Engineer: The target is a DUF7344 domain-containing protein from Halorussus.

Target sequence: MDDPPRTANADGPTAVSDALHWALTDDRRRAALAYLRSRDSATLSELADDLAAADADAQAETLRLSFARHHLPVLAASGLVEYDERDKRVALADLSDDARQHVERVLDER

Starting binder: SEEAIEELFREFKEAAREEYEEFLEENGGELEALSEEEFEEVLEEMESDGYEYLKENPEELEKHGGSFRALMLAAFIFFLKSYAQ

Predicted structure:
């Protein structure tokens, strides 16, 4: 990521790196990324149901709303996921090798 | 500092409201507006998440505060586009 000179400071790569750190701080966002690793895509309802099943105190509808209003926007703006508004499906974005390795390291730590 | 973080979020919320008002003008005939309560809830959730991150990572504020604010605004704009769908 940092190998090029000043052109590496273009908005794209630098913005993605900053976004990765923030996006990966939340347990729910990390759980979503882990869920999507084994799938081509998922709806927000499927994602929320899976996350709620893993946490007895979580409610699927609450998670779905929080993802729609906050977590999905953060993940998409960070370049970690793509969202198809027509199908309401989320999938992992096509990450650079460096970004992918960083995400995998974070997910494997927890 | 907490004061710098609060200023960043004040600027974010001002920009987000401007984007929301422009969004409504472009889509007003076909889209129901969020209530003010719903609008504030969306911003508050993002602020809470971002505020805690910046408190724990103060170097991000000094080095990348403008990029962080732009990212939050991009996330809010993403939400608006999804909402209009």
């Amino acid at each position: 990521m940092d190998d090029p000179p000043r052109t590496a400071n273009a908005d794209g790569p630098t913005a993605v790196s900053d976004a990765l750190h923030w996006a990966l701080t939340d347990d729910r966002r990390r759980a979503a990324l882990a869920y999507l690793r084994s799938r081509d895509s998922a709806t927000l309802s499927e994602l929320a149901d899976d996350l709620a099943a893993a946490d007895a105190d979580a409610q699927a509808e609450t998670l779905r709303l929080s993802f729609a209003r906050h977590h999905l926007p953060v993940l998409a703006a960070s370049g970690l996921v793509e969202y198809d508004e027509r199908d309401k499906r989320v999938a992992l974005a096509d990450l650079s090798d460096d970004a992918r390795q960083h995400v995998e390291r974070v997910l494997d730590e927890r | 500092s907490e004061e710098a973080i609060e200023e960043l979020f004040r600027e974010f919320k001002e920009a987000a409201r401007e984007e929301y008002e422009e969004f409504l003008e472009e889509n007003g005939g076909e889209l129901e507006a969020l209530s003010e309560e719903e609008f504030e809830e969306v911003l508050e959730e993002m602020e809470s998440d971002g505020y805690e991150y910046l408190k724990e990572n103060p170097e991000e504020l000094e080095k990348h505060g403008g990029s962080f604010r732009a990212l939050m605004l991009a996330a809010f704009i993403f939400f608006l586009k999804s909402y209009a769908q």

Analyst: All structures and outcomes here are computational predictions, presumably reasonable guesses but not measured results.

Engineer: What do E60D, A74E and A75H do in binder helix 3? E60 lies near the target's like-charged D18, A74 grazes its A77, and A75 rests on its P73 and V74.

Analyst: The modelled interaction gets weaker, so the start remains the working design. The binder shifts, with H75 moving to target W22 and F68 losing that contact. Histidine may be too bulky here, while D60 leaves the repulsion unresolved.

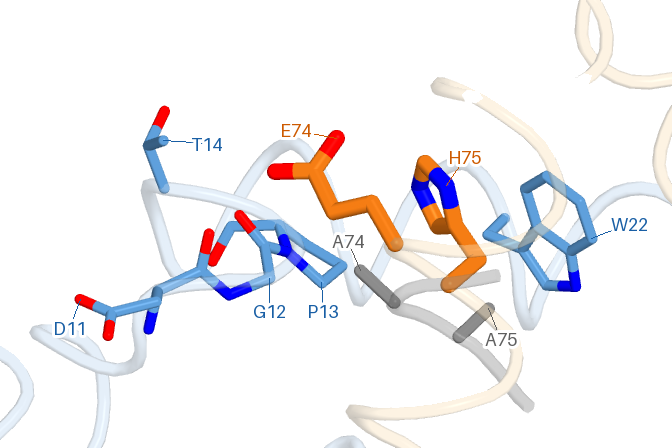
A75H and A74E near target G12, P13, T14 and W22, with the old binder laid onto the new pose, old side chains gray, new ones orange and target residues blue. Each close-up shows one of several predicted models, with close polar atoms joined by dashes; a bond that most other predictions lack is treated as absent in the text.

Engineer: And E45Y with E60Y? E45, in helix 2, hydrogen-bonds to target S66 and lies against H70; E60 faces D18.

Analyst: A predicted loss. The tyrosines touch those same residues, but the hydrogen bond goes. Removing the repulsion at D18 apparently cannot offset that loss or the added bulk.

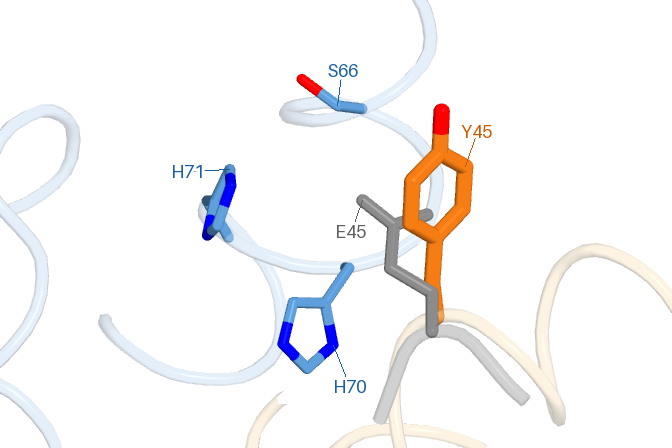
E45Y beside target S66, H70 and H71.

Engineer: Next come E38L, E41A and F79N, around target R69. E38 brushes it, E41 forms a salt bridge with it, and F79 covers it and P73.

Analyst: Binding is much less likely, by the model, which finds no reliable placement. Losing both charge pairing and aromatic cover at R69 could explain this, though the edits cannot be separated.

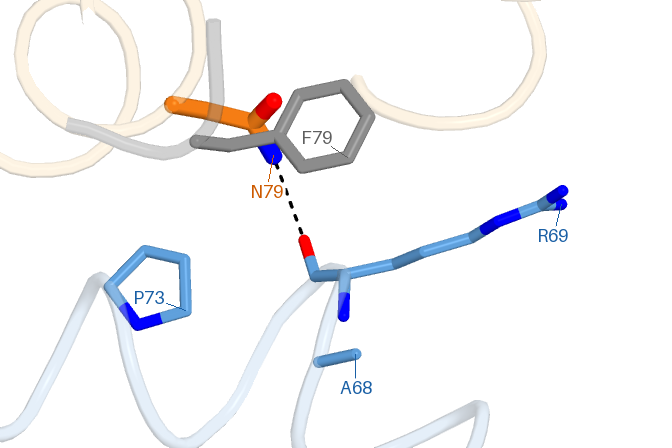
F79N with target A68, R69 and P73.

Engineer: What about E45Y, D49M and Y53M, along helix 2? E45 meets target S66 and H70. D49 hydrogen-bonds to W22 and H70 and pairs with R29, while Y53 lies against H21, W22 and T25.

Analyst: A large predicted loss, with the binding position uncertain. Methionine cannot reproduce aspartate's polar network, which may matter most, but the flat tyrosine ring at 53 disappears too.

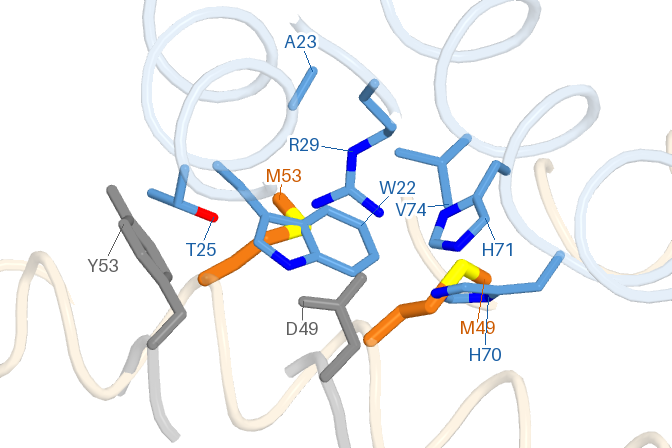
Y53M and D49M near target W22, T25, R29 and H70, with the variant laid onto the earlier pose.

Engineer: How does S82A fare? This helix 3 serine only skims target Y83 and E85.

Analyst: The prediction is essentially unchanged, and the edit is dropped. Alanine still skims Y83, suggesting the hydroxyl contributes little.

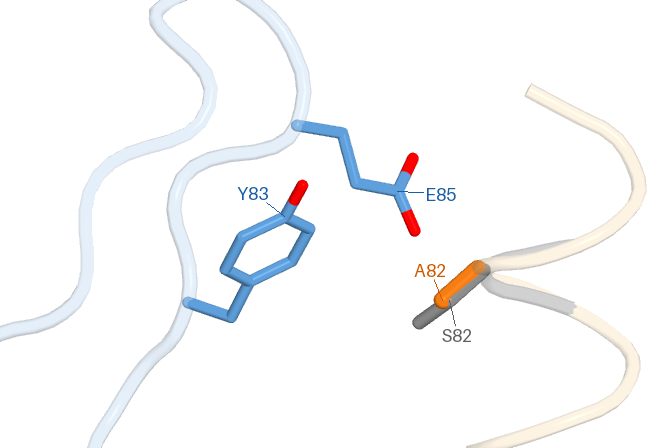
S82A beside target Y83 and E85.

Engineer: And neighboring K81N? The lysine hardly reaches target E85.

Analyst: Predicted binding holds level, so K81 stays. Asparagine makes equally faint contact, and the charge seems dispensable.

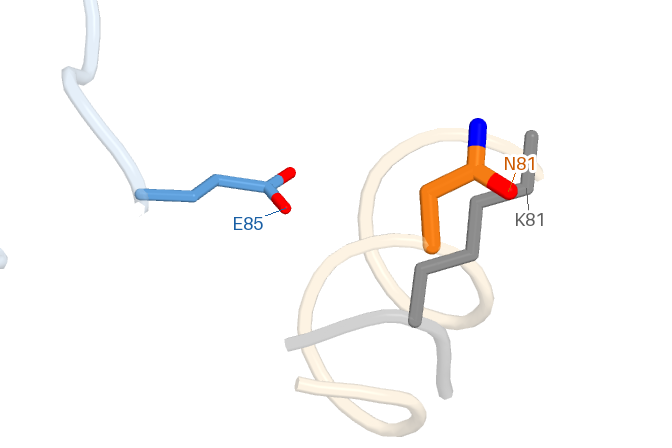
K81N beside target E85.

Engineer: What about Q85N at the binder's tail, where glutamine leans on target E85?

Analyst: A predicted gain, and it enters the working design. N85 hydrogen-bonds to E85 and makes a backbone hydrogen bond with target K88. The shorter amide probably fits these partners better. Binder M46 also gains contact with target W22 and V74.

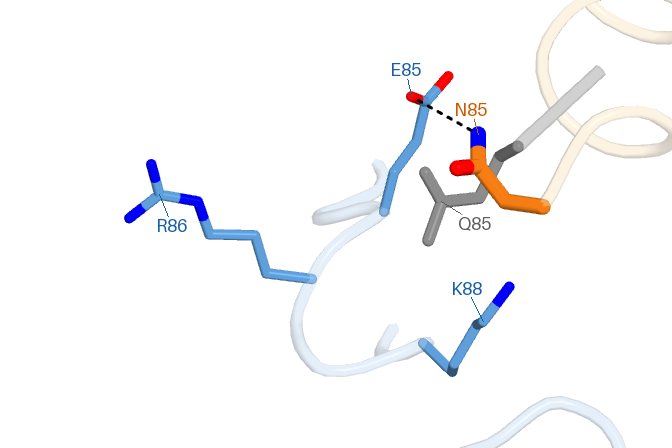
Q85N with target E85, R86 and K88.

Engineer: In helix 2, take E45L and M46L. E45 contacts target S66 and H70; M46 touches W22, H70 and V74.

Analyst: The modelled interaction gets stronger, and both carry forward. L45 keeps H70 without the S66 hydrogen bond, while L46 only grazes its neighbors. Leucine favors helices, which might help, but the thinner contacts do not explain the gain.

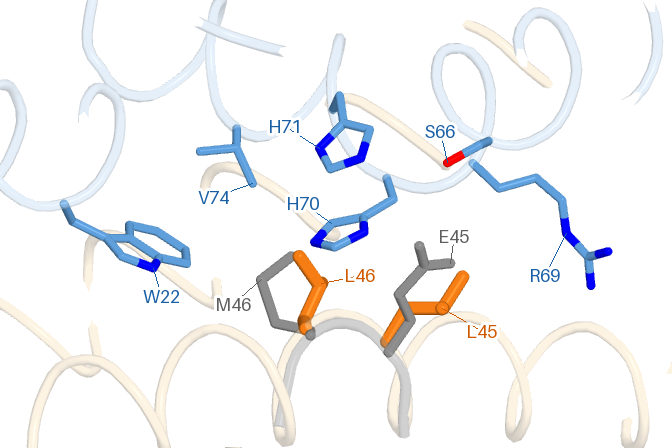
M46L and E45L near target W22, S66, H70 and V74.

Engineer: Now E60V, H64R and A74K, in helix 3. E60 still faces target D18, H64 rests on T14 and D18, and A74 brushes A77.

Analyst: By the model, binding is more likely, and all three join the working design. V60 nestles against D18, R64 forms a salt bridge with it, and K74 lies against A77. Replacing repulsion with attraction plausibly helps, though no edit is isolated.

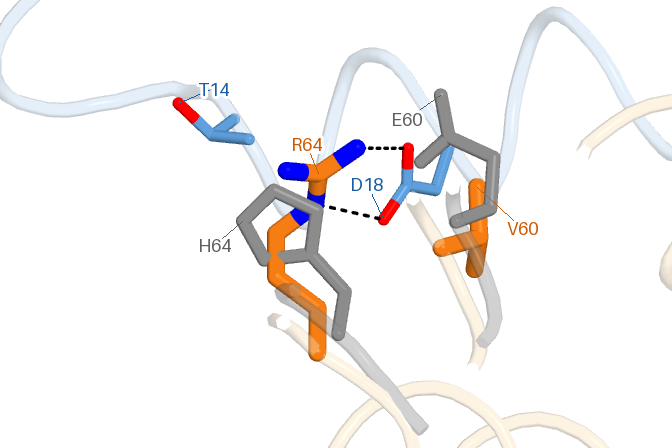
H64R and E60V beside target T14 and D18.

Engineer: What happens with D49H and K74E? D49 links target W22, R29 and H70, and K74 contacts A77.

Analyst: The modelled interaction gets far weaker. H49 keeps H70 but loses W22 and R29, and E74 scarcely reaches A77. The broken network is a likely cause, although the charge reversal may contribute.

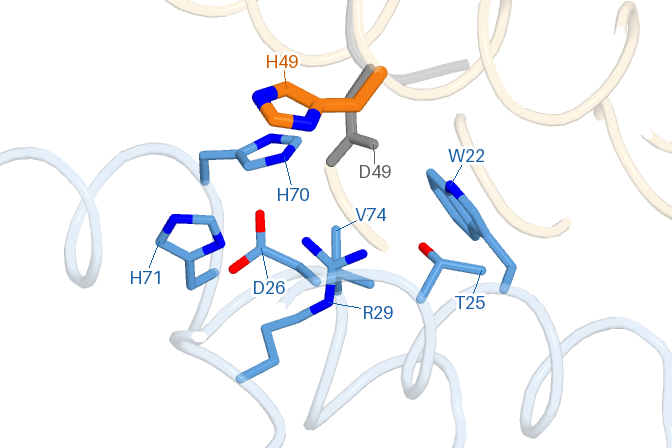
D49H among target W22, R29 and H70.

Engineer: Consider L45F, D49E and Y53R. L45 touches target H70, D49 holds its network, and Y53 covers H21, W22 and T25.

Analyst: This step is a predicted loss. E49 retains W22 and R29 but loses H70 and approaches the target's acidic D26, so it may be too long. F45 adds H71 and V74, R53 gives up T25, and binder E41 loses its bridge to R69.

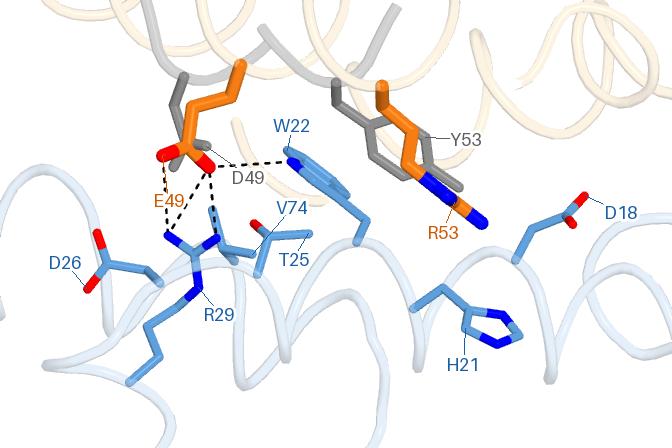
D49E and Y53R near target H21, W22, D26 and R29.

Engineer: And E38Q with K74R? E38 now has a salt bridge to target R69, and K74 sits against A77.

Analyst: There is no real predicted change, so neither is kept. R74 hydrogen-bonds to the A77 backbone, while Q38 has no steady partner and N85 loses its K88 bond. These effects may cancel, or each may be minor.

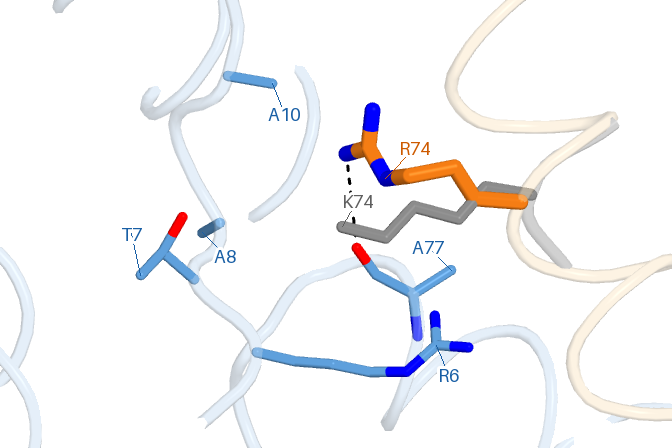
K74R with target A77 and residues near R6.

Engineer: What about D49N with S82A? D49 bonds to target W22, R29 and H70; S82 grazes Y83.

Analyst: Binding becomes far less likely, by the model. A82 settles against Y83, and N49 still reaches all three partners, but a hydrogen bond replaces the R29 salt bridge. Since S82A alone was neutral earlier, the missing charge is the probable cause.

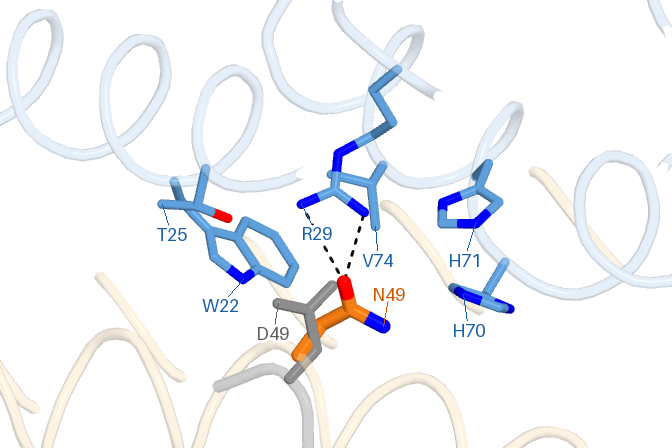
D49N among target W22, R29 and H70.

Engineer: Take R64L, L71Q and F79Q in helix 3. R64 pairs with target D18, L71 sits among A19, W22 and A77, and F79 covers R69 and P73.

Analyst: The predicted loss is large. The D18 salt bridge goes, as does N85's bond to K88. Both glutamines keep their neighbors, and Q71 even bonds to the A77 backbone, but polar amides probably suit these largely nonpolar surfaces poorly.

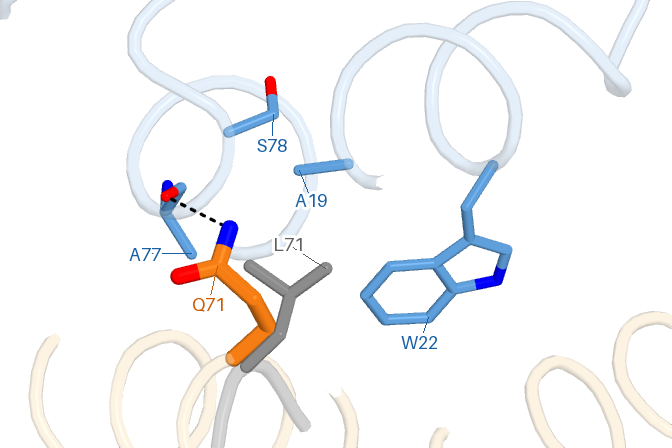
L71Q with target A19, W22, A77 and S78.

Engineer: How about E38Y, F68Y and F79I? E38 pairs with target R69, F68 rests on W22, and F79 spans R69 and P73.

Analyst: The modelled interaction gets much weaker. Y68 adds a hydrogen bond to W22, but Y38 merely touches R69, and I79 keeps only P73. As with E38L, E41A and F79N, a poorer hold on R69 may be responsible.

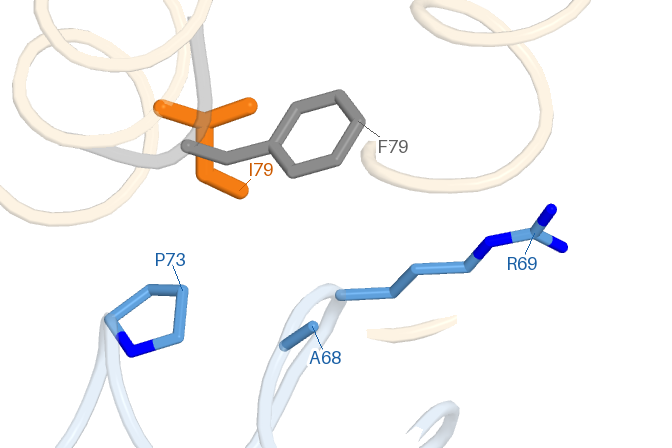
F79I with target A68, R69 and P73.

Engineer: And V42M with Y53V, in helix 2? V42 touches target R69, and Y53 covers H21, W22 and T25.

Analyst: Binding is less likely, by the model. M42 moves to H70 and P73, V53 misses T25, and D49 loses its hydrogen bond to W22. The original side chains may help position that aspartate.

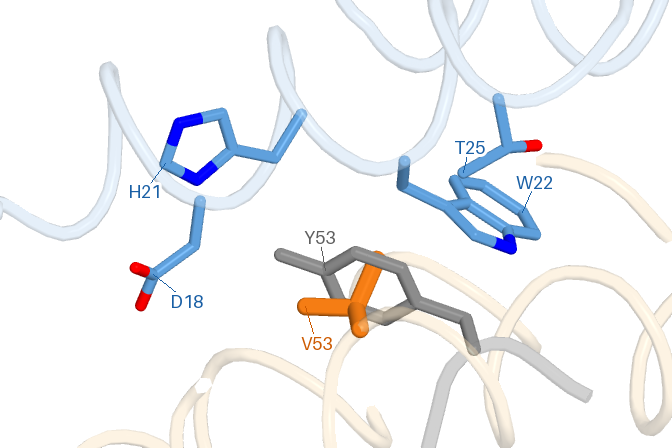
Y53V with target D18, H21, W22 and T25.

Engineer: Which design comes out best overall?

Analyst: The working design, carrying E45L, M46L, E60V, H64R, A74K and Q85N. Its predicted gain over the start is large, and its modelled interface is confident.

Final binder: SEEAIEELFREFKEAAREEYEEFLEENGGELEALSEEEFEEVLELLESDGYEYLKENPEVLEKRGGSFRALMLKAFIFFLKSYAN

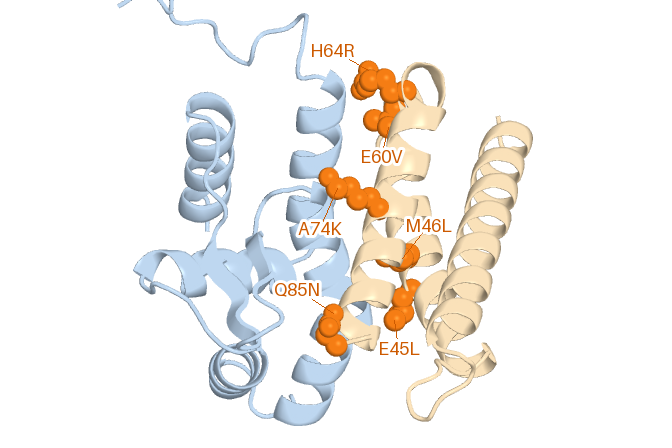
The final complex, with the target pale blue, the binder pale orange and side chains changed from the start as orange spheres.

Engineer: What does this target want from a binder?

Analyst: The predictions favor aspartate at binder position 49, linking target W22, R29 and H70. Around W22 they favor aromatic Y53 and F68 and nonpolar L71 and M72. Target R69 is met by acidic E38 and E41, compact V42 and aromatic F79, while small A75 and aromatic F78 cover P73.

They also favor leucines at 45 and 46, valine at 60 with arginine at 64 facing target D18, a basic residue at 74, and asparagine at 85. Positions 81 and 82 appear tolerant.

The changes to avoid, by the model, are altering D49's charge or length, replacing the rings at 53 and 79, making 71 polar, and adding bulk at 75. Most of this evidence comes from combined edits, so each individual preference remains an inference.